The surface this nanobody covers on its target, a bacterial CoA-binding protein, is made of helices, loops and a short stretch of strand, with hydrophobic side chains lying among charged and polar ones.

The target sequence is: MSDKRQRVVVVGASPNPERYSNRAMRMLLEHGHEAIPVHPAVAQIEGVPACKSLAEVSGPVDTATLYVSPIRSSAMQEELLKLKPQRVIFNPGAENPALRDALESADIKTIEACTLVMLRTKQF

The starting nanobody is: QVQLQESGGGLVAAGGSLRLSCAASGNIRYIRAYGWYRQAPGKERELVASIITEDRPYYADSVKGRFTISRDNAKNTVYLAMASLKPEDTAVYYCAAFKVPSEGDSSSGGSIKFYWGQGTQVTVSS

Modelled complex:
């Protein structure tokens, strides 16, 4: 099996180690992935410089994993479409059916799943 | 609390088949995935198969093509169908459930909760 390193954008990354999105940053890095945090105010998270928005992310993205509310992710729809990640993950509490439908219509795969569980169960 | 009850283990000749079942009960809200692990004597417990949705199973390389994980949501039960069994498949097989509450429904701890069954012995004779 090919064990491909992914370039992953963590939308709604947090500097707080108690948050799922911070644990996702750490676990992605531990599994050998490139993890790019997106946060509007914080300069870096887990030692990785943060992008203030999806517009600041350059280069191809394999996975965008969402930890933001549906209101916030709806406001990001055009940025996600322009980013064209291979896949978008809606983590628990981030589900957004309208955004999912828009992404699927643009041939961007989506999944409703916990990123931490996917990593632990080798389904990432 | 989640309770996991395995069944279907036993003794089988090499090349044979078994089907393990794992019934989940109790507070099963927010289970995000199930897994089957196995532990041979003197070895660490290893992940054999896992499932998030019916169309996204994972299999360890050692069991690909021989084992199939599936679930029945109406019965809250997960299965492991094992075919072409080999002596090296001999182990105690454990069902696991991975529970992750939504951020608004849990402490700010953000941890994955793991639940294990008691295990069921599978012995493959040569």
């Amino acid at each position: 099996m090919s064990d491909k390193r992914q370039r992953v954008v963590v939308v709604g990354a947090s500097p707080n180690p108690e948050r799922y999105s911070n644990r996702a940053m750490r676990m992605l890095l531990e599994h050998g992935h490139e993890a790019i945090p997106v946060h509007p105010a914080v300069a870096q998270i887990e030692g990785v410089p943060a992008c203030k928005s999806l517009a600041e992310v350059s280069g191809p993205v394999d996975t965008a994993t969402l930890y933001v509310s549906p209101i916030r992710s709806s406001a990001m729809q055009e940025e996600l479409l322009k980013l064209k990640p291979q896949r978008v993950i809606f983590n628990p509490g981030a589900e957004n059916p309208a955004l999912r439908d828009a992404l699927e219509s643009a041939d961007i795969k989506t999944i409703e799943a916990c990123t931490l569980v996917m990593l632990r169960t080798k389904q990432f | 609390q989640v309770q996991l009850q395995e069944s279907g283990g036993g003794l089988v000749a090499a090349g044979g088949s078994l089907r393990l079942s794992c019934a989940a009960s109790g507070n099963i809200r927010y289970i995000r995935a199930y897994g089957w692990y196995r532990q041979a004597p003197g070895k660490e417990r290893e992940l054999v198969a896992s499932i998030i949705t019916e169309d996204r199973p994972y299999y360890a390389d050692s069991v690909k093509g021989r084992f199939t994980i599936s679930r029945d949501n109406a019965k809250n039960t997960v299965y492991l169908a094992m075919a072409s069994l080999k002596p090296e498949d001999t182990a105690v097989y454990y069902c696991a459930a991975f529970k992750v509450p939504s951020e608004g429904d849990s402490s700010s701890g953000g941890s994955i909760k793991f639940y294990w069954g008691q295990g069921t012995q599978v012995t493959v004779s040569s």

Residues are numbered sequentially along each chain, not by an antibody scheme. All structures and outcomes here are computed predictions, unverified by experiment. Each candidate is built on and compared with the best design so far, called the reference.

Could R56L boost the binder's affinity for the target? No, predicted binding stays level, and the reference stands. In CDR2, leucine removes a positive charge near target R87 but gives up packing on target I111 and a side-chain hydrogen bond to target Q123. These effects may cancel.

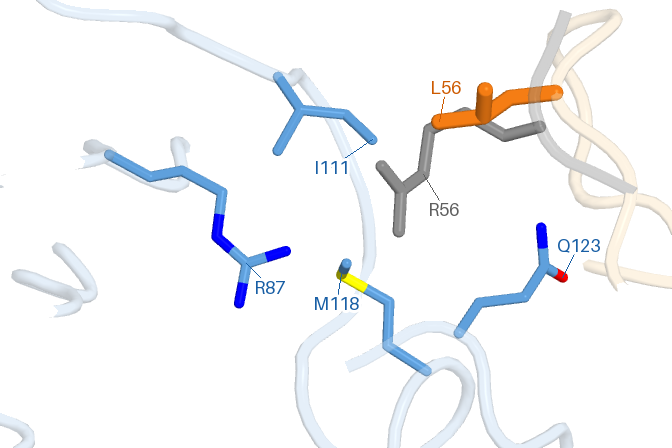
R56L is shown with the old side chain in gray, the new in orange, and target R87, I111, M118 and Q123 in blue. Only one of the repeated predictions is pictured each time, with dashes for its possible hydrogen bonds; a bond that most other predictions lack is treated as absent in the text.

If you ordered R32K+Y58K, should you expect better or worse binding than the reference? Far worse, by prediction, so both substitutions are dropped. R32 in CDR1 rests on target P92, and Y58 in CDR2 on target K122 and Q123. The candidate has no reliable modelled placement, so neither lysine can be singled out.

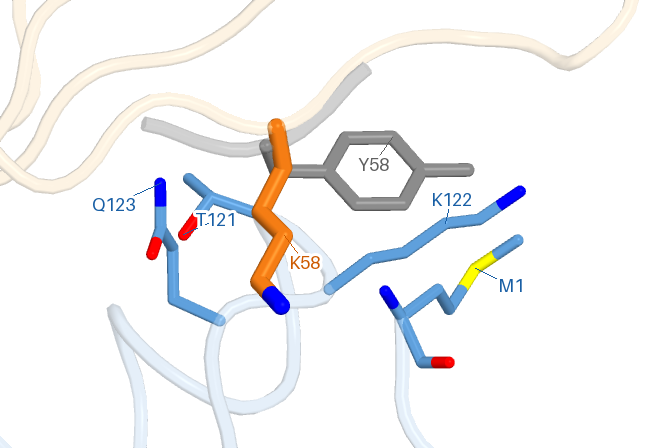
Y58K is shown with target T121, K122 and Q123.

Is R56L+V100A favorable or unfavorable for binding? Neither; it looks neutral in the model and is not kept. L56 behaves as before, while alanine in CDR3 retains valine's contact with target C114 but loses target Y20. That contact from position 100 seems dispensable.

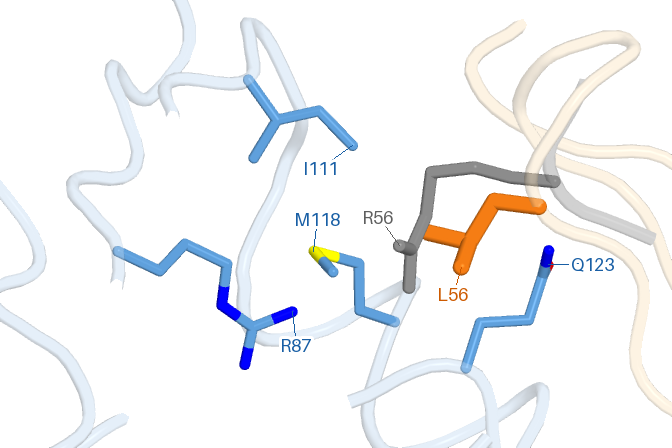
R56L is shown with target R87, I111, M118 and Q123.

In which direction does R56L+S108G push predicted binding? Upward, and this candidate becomes the reference. L56 again keeps only its backbone hydrogen bond to target Q123. In CDR3, S108 grazes target E18 and R19, and glycine grazes only R19. Since R56L alone is neutral, S108G probably makes the difference. The contacts do not explain why, though glycine may let the loop bend more freely.

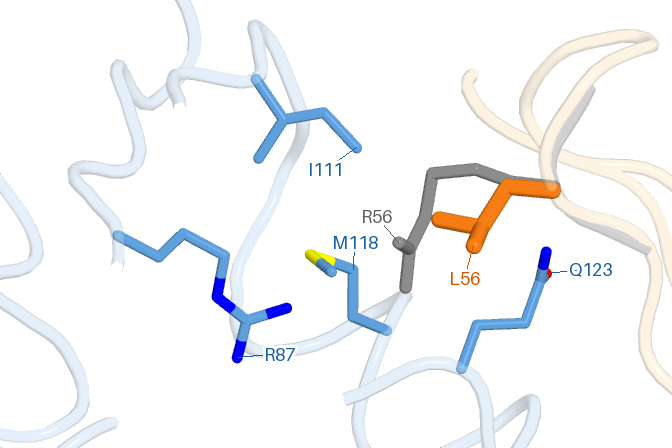
R56L appears among target R87, I111, M118 and Q123.

Could D105T strengthen binding? Yes, the model predicts a gain, and T105 is carried forward. This CDR3 aspartate lies against target V68 and S69, whereas threonine meets target Y20, Y67 and P92 and hydrogen-bonds to the P92 backbone. A small, uncharged side chain plausibly suits these rings better than a carboxylate does.

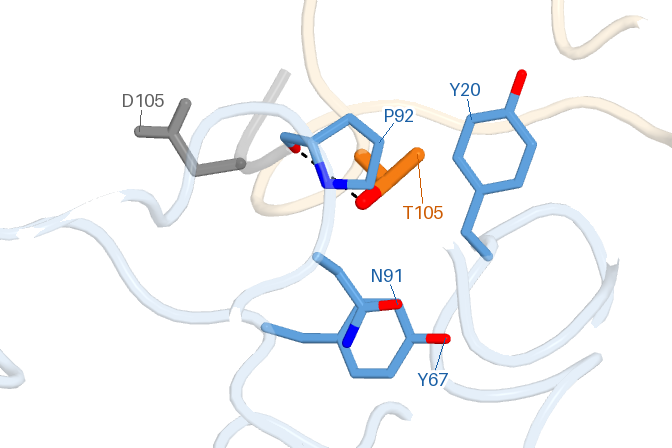
D105T is shown with target Y20, Y67, N91 and P92, with the old binder laid onto the new pose.

Would R32M+I51T bind better or worse than the reference? Neither; predicted binding is about the same, and the pair is set aside. Methionine keeps the contact with target P92 and trades target V117 for A113. In CDR2, position 51 goes from brushing target Q123 to a hydrogen bond made through its own backbone. CDR3 both gains and loses contacts, with no evident net benefit.

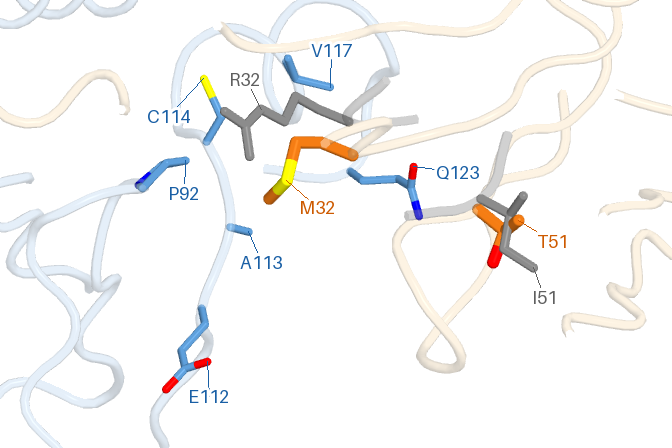
R32M+I51T is shown with target P92, A113, V117 and Q123.

Does E103R count as favorable or unfavorable? Neither; it is computed to be neutral, leaving the reference unchanged. In the starting design, E103 of CDR3 forms a salt bridge with target R19, but in the current reference it only skims target P92 and G93. Arginine does the same, which probably explains why reversing the charge matters so little.

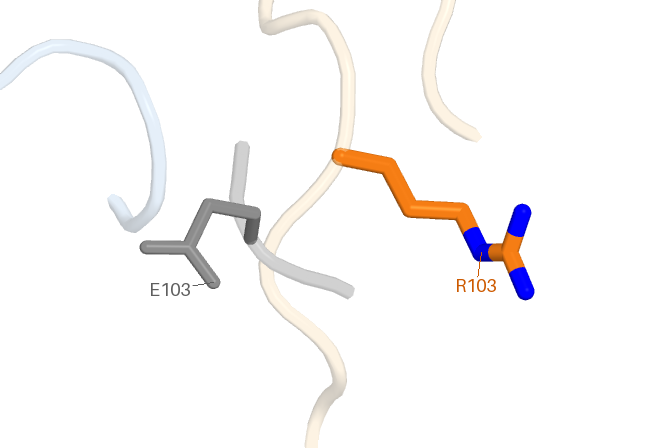
E103R is shown with the old binder laid onto the new pose and no target residue near enough to draw.

Which way does S107N+G110Y move predicted binding? Downward, so neither CDR3 substitution is kept. Position 107 loses its backbone hydrogen bond to target R19. Y110 keeps the backbone bond with target E18 and adds packing on target Y20, R23 and L116, but loses the hydrogen bond to R23. The binder's G108 also loses its bond with target Y20. Added bulk apparently fails to repay the lost backbone bonds, though either substitution could be responsible.

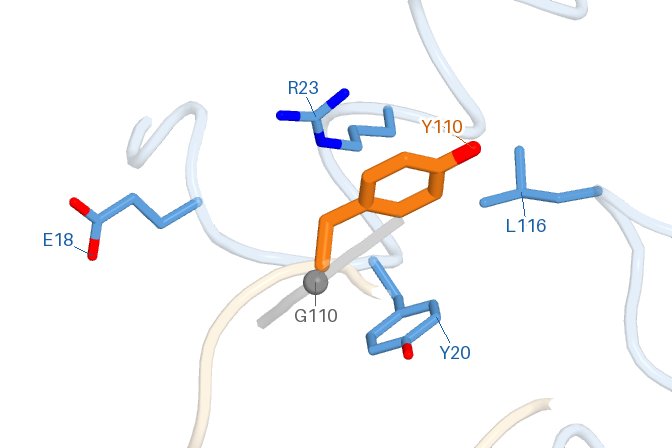
G110Y is shown with target E18, Y20, R23 and L116.

Could G104A+I112V raise affinity? No, modelled binding holds steady, and the reference remains. Within CDR3, alanine turns a glancing contact with target Y20 into packing on Y20 and P92, plus a backbone bond with P92. Valine covers target L116 and V117 as isoleucine does. Losses at the binder's T105 and G108 may offset the gains.

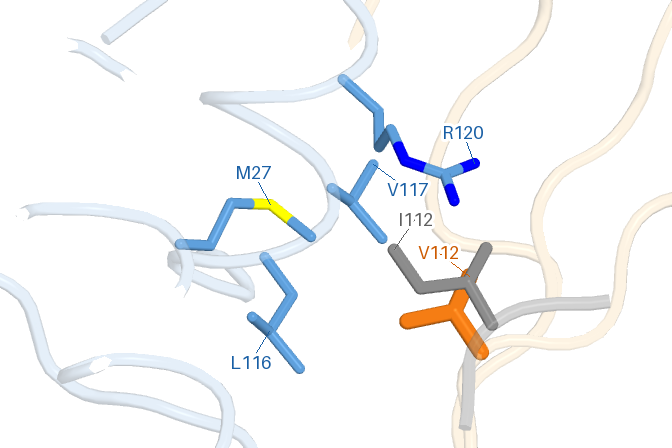
I112V is shown with target M27, L116, V117 and R120.

If you ordered R32Q+S111G, should you expect it to bind better or worse? Better; predicted binding improves, and both substitutions join the reference. Glutamine leaves target P92, stays against target V117, and settles on target C114, hydrogen-bonding to its backbone. Position 111 in CDR3 makes only faint contact before and after. The new bond and added loop flexibility are both plausible causes, and no candidate separates them.

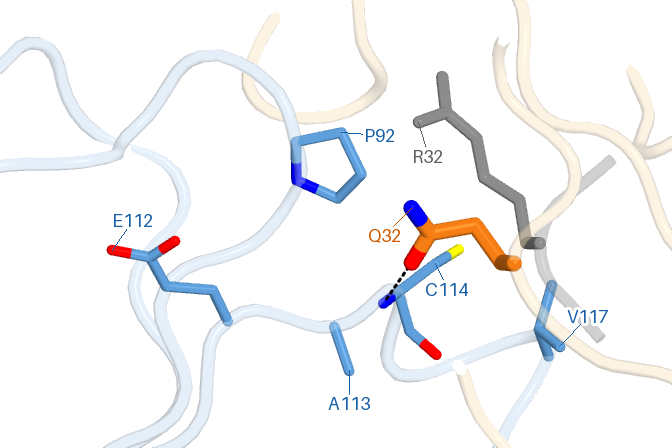
R32Q is shown with target P92, A113, C114 and V117.

Is S50A+F114N favorable or unfavorable for binding? Strongly unfavorable in the prediction, so it is discarded. In CDR2, alanine still touches target T121 but lacks the hydroxyl that bonds to its backbone. In CDR3, asparagine replaces a marginal contact with target R120 by a hydrogen bond. The missing hydroxyl is the likelier cause, although neither substitution is tried alone.

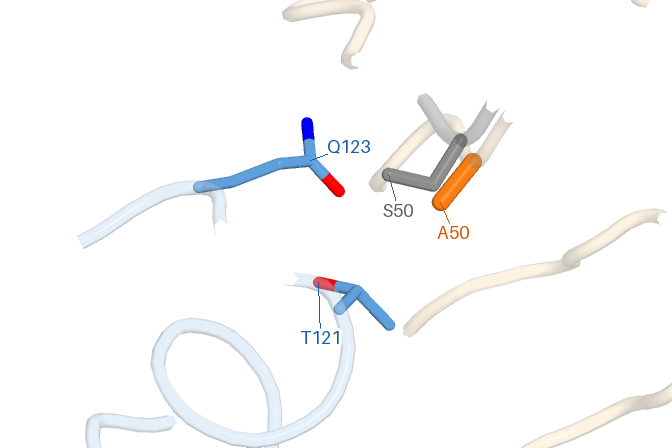
S50A is shown with target T121 and Q123.

In which direction does F114E push computed binding? Upward, making this candidate the reference. Where phenylalanine hardly reaches target R120, glutamate forms a salt bridge with it, and the binder's F98 now leans on that arginine too. Pairing opposite charges is the likely source of the gain.

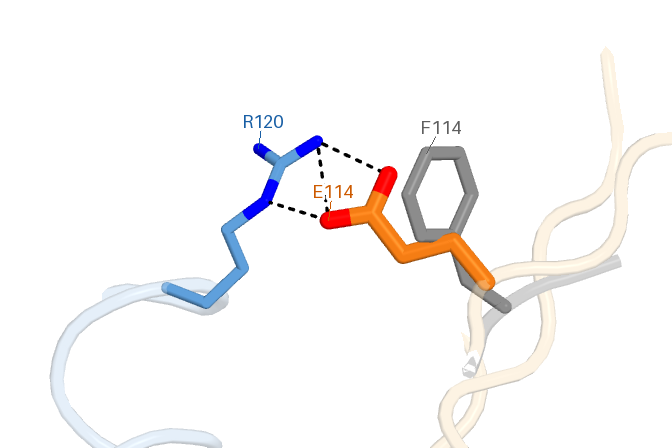
F114E is shown with target R120.

Could G110E tighten binding? No, it is predicted to weaken binding, so glycine stays. G110 makes backbone hydrogen bonds with target E18 and R23, while glutamate holds no lasting contact. Repulsion from target E18 may contribute, but the candidate with tyrosine here also falls behind, suggesting that this part of the loop works best without a side chain.

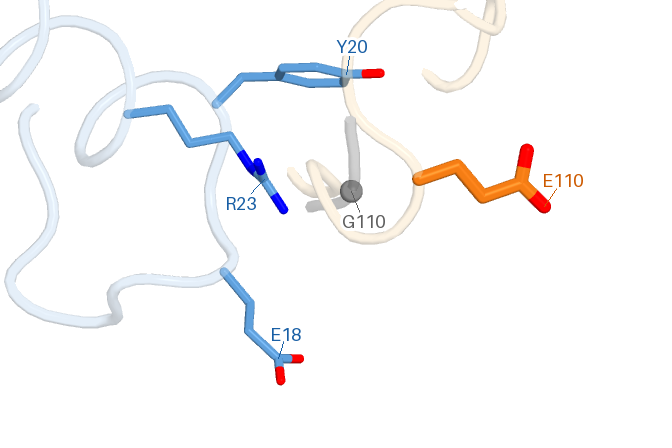
G110E is shown with target E18, Y20 and R23.

Would F98L+G108P bind better or worse than the reference? Much worse; predicted binding drops sharply, and the pair is rejected. F98 in CDR3 spans target V117, R120 and T121, while leucine reaches only V117. Proline touches target R19 but loses glycine's backbone bonds with target R19 and Y20, consistent with its rigid ring and lack of an amide hydrogen. Either loss, or both, could drive the drop.

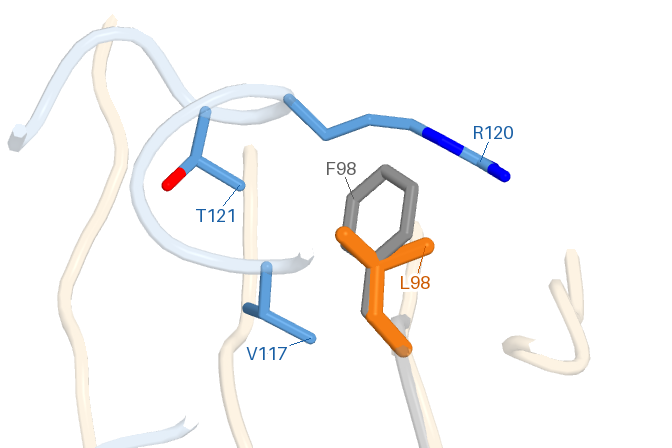
F98L is shown with target V117, R120 and T121.

Should S106H be judged favorable or unfavorable? Neither; it appears neutral in the model, and serine is retained. At this CDR3 position, both residues hydrogen-bond with the backbone of target P92 and lie against target G93 and A94. Histidine adds contact with target Y67 but loses the bond to G93, apparently an even exchange.

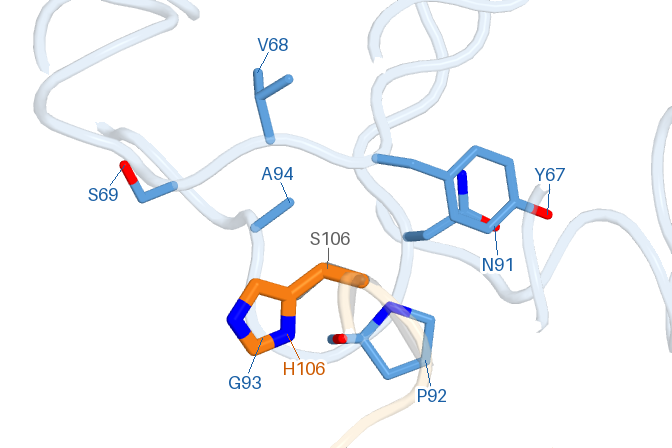
S106H is shown with target Y67, P92, G93 and A94.

Which way does T105E move predicted binding? Steeply downward, so threonine stays. In the reference, T105 nestles against target Y20 and C114 and shares a backbone bond with target P92. Glutamate keeps none of this, and neighboring S106 loses its bonds to P92 as well. Together with the gain from D105T, this suggests that the site disfavors a negative charge.

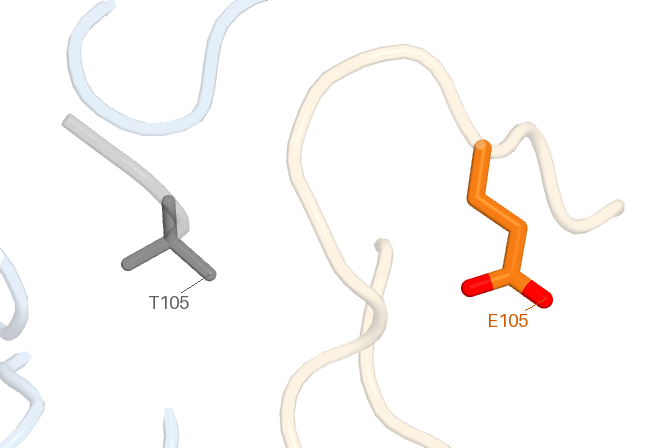
T105E is shown with the old binder laid onto the new pose and no target residue near enough to draw.

The best design overall carries R32Q+R56L+D105T+S108G+S111G+F114E. It has a confidently modelled interface and is predicted to bind far better than the starting nanobody.

Its sequence is: QVQLQESGGGLVAAGGSLRLSCAASGNIRYIQAYGWYRQAPGKERELVASIITEDLPYYADSVKGRFTISRDNAKNTVYLAMASLKPEDTAVYYCAAFKVPSEGTSSGGGGIKEYWGQGTQVTVSS

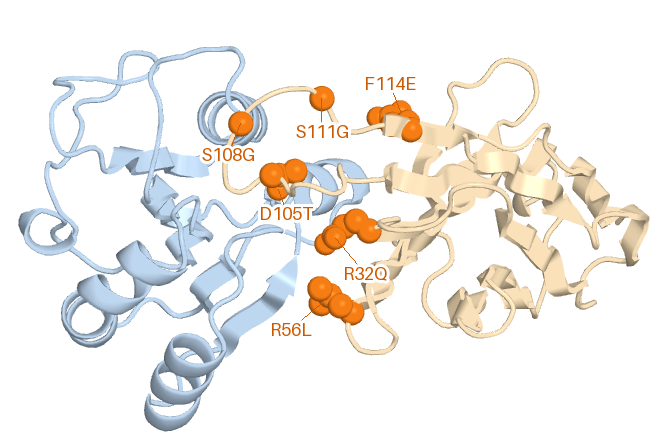
The whole final complex shows the target in pale blue, the binder in pale orange, and the side chains that differ from the start as orange spheres.

Against this target, the predictions favor a CDR3 that lays its backbone along target E18, R19, Y20, R23 and P92. That calls for a small, uncharged threonine at binder position 105 and glycines at 108 and 110. Along the target helix from L116 to T121, they favor the binder's aromatic F98, a branched hydrophobic residue at 112, and glutamate at 114 to pair with target R120. The binder's polar Q32, flexible G111, hydroxyl-bearing S50 and aromatic Y58 also look worth keeping, although their support, like that for F98, comes from paired substitutions. Binder positions 56, 103 and 106 tolerate the replacements tried. The predictions argue against acidic residues at 105 and 110 and, less certainly, against bulk at 110, proline at 108, a smaller side chain at 98, loss of the hydroxyl at 50, and lysines at 32 and 58 together.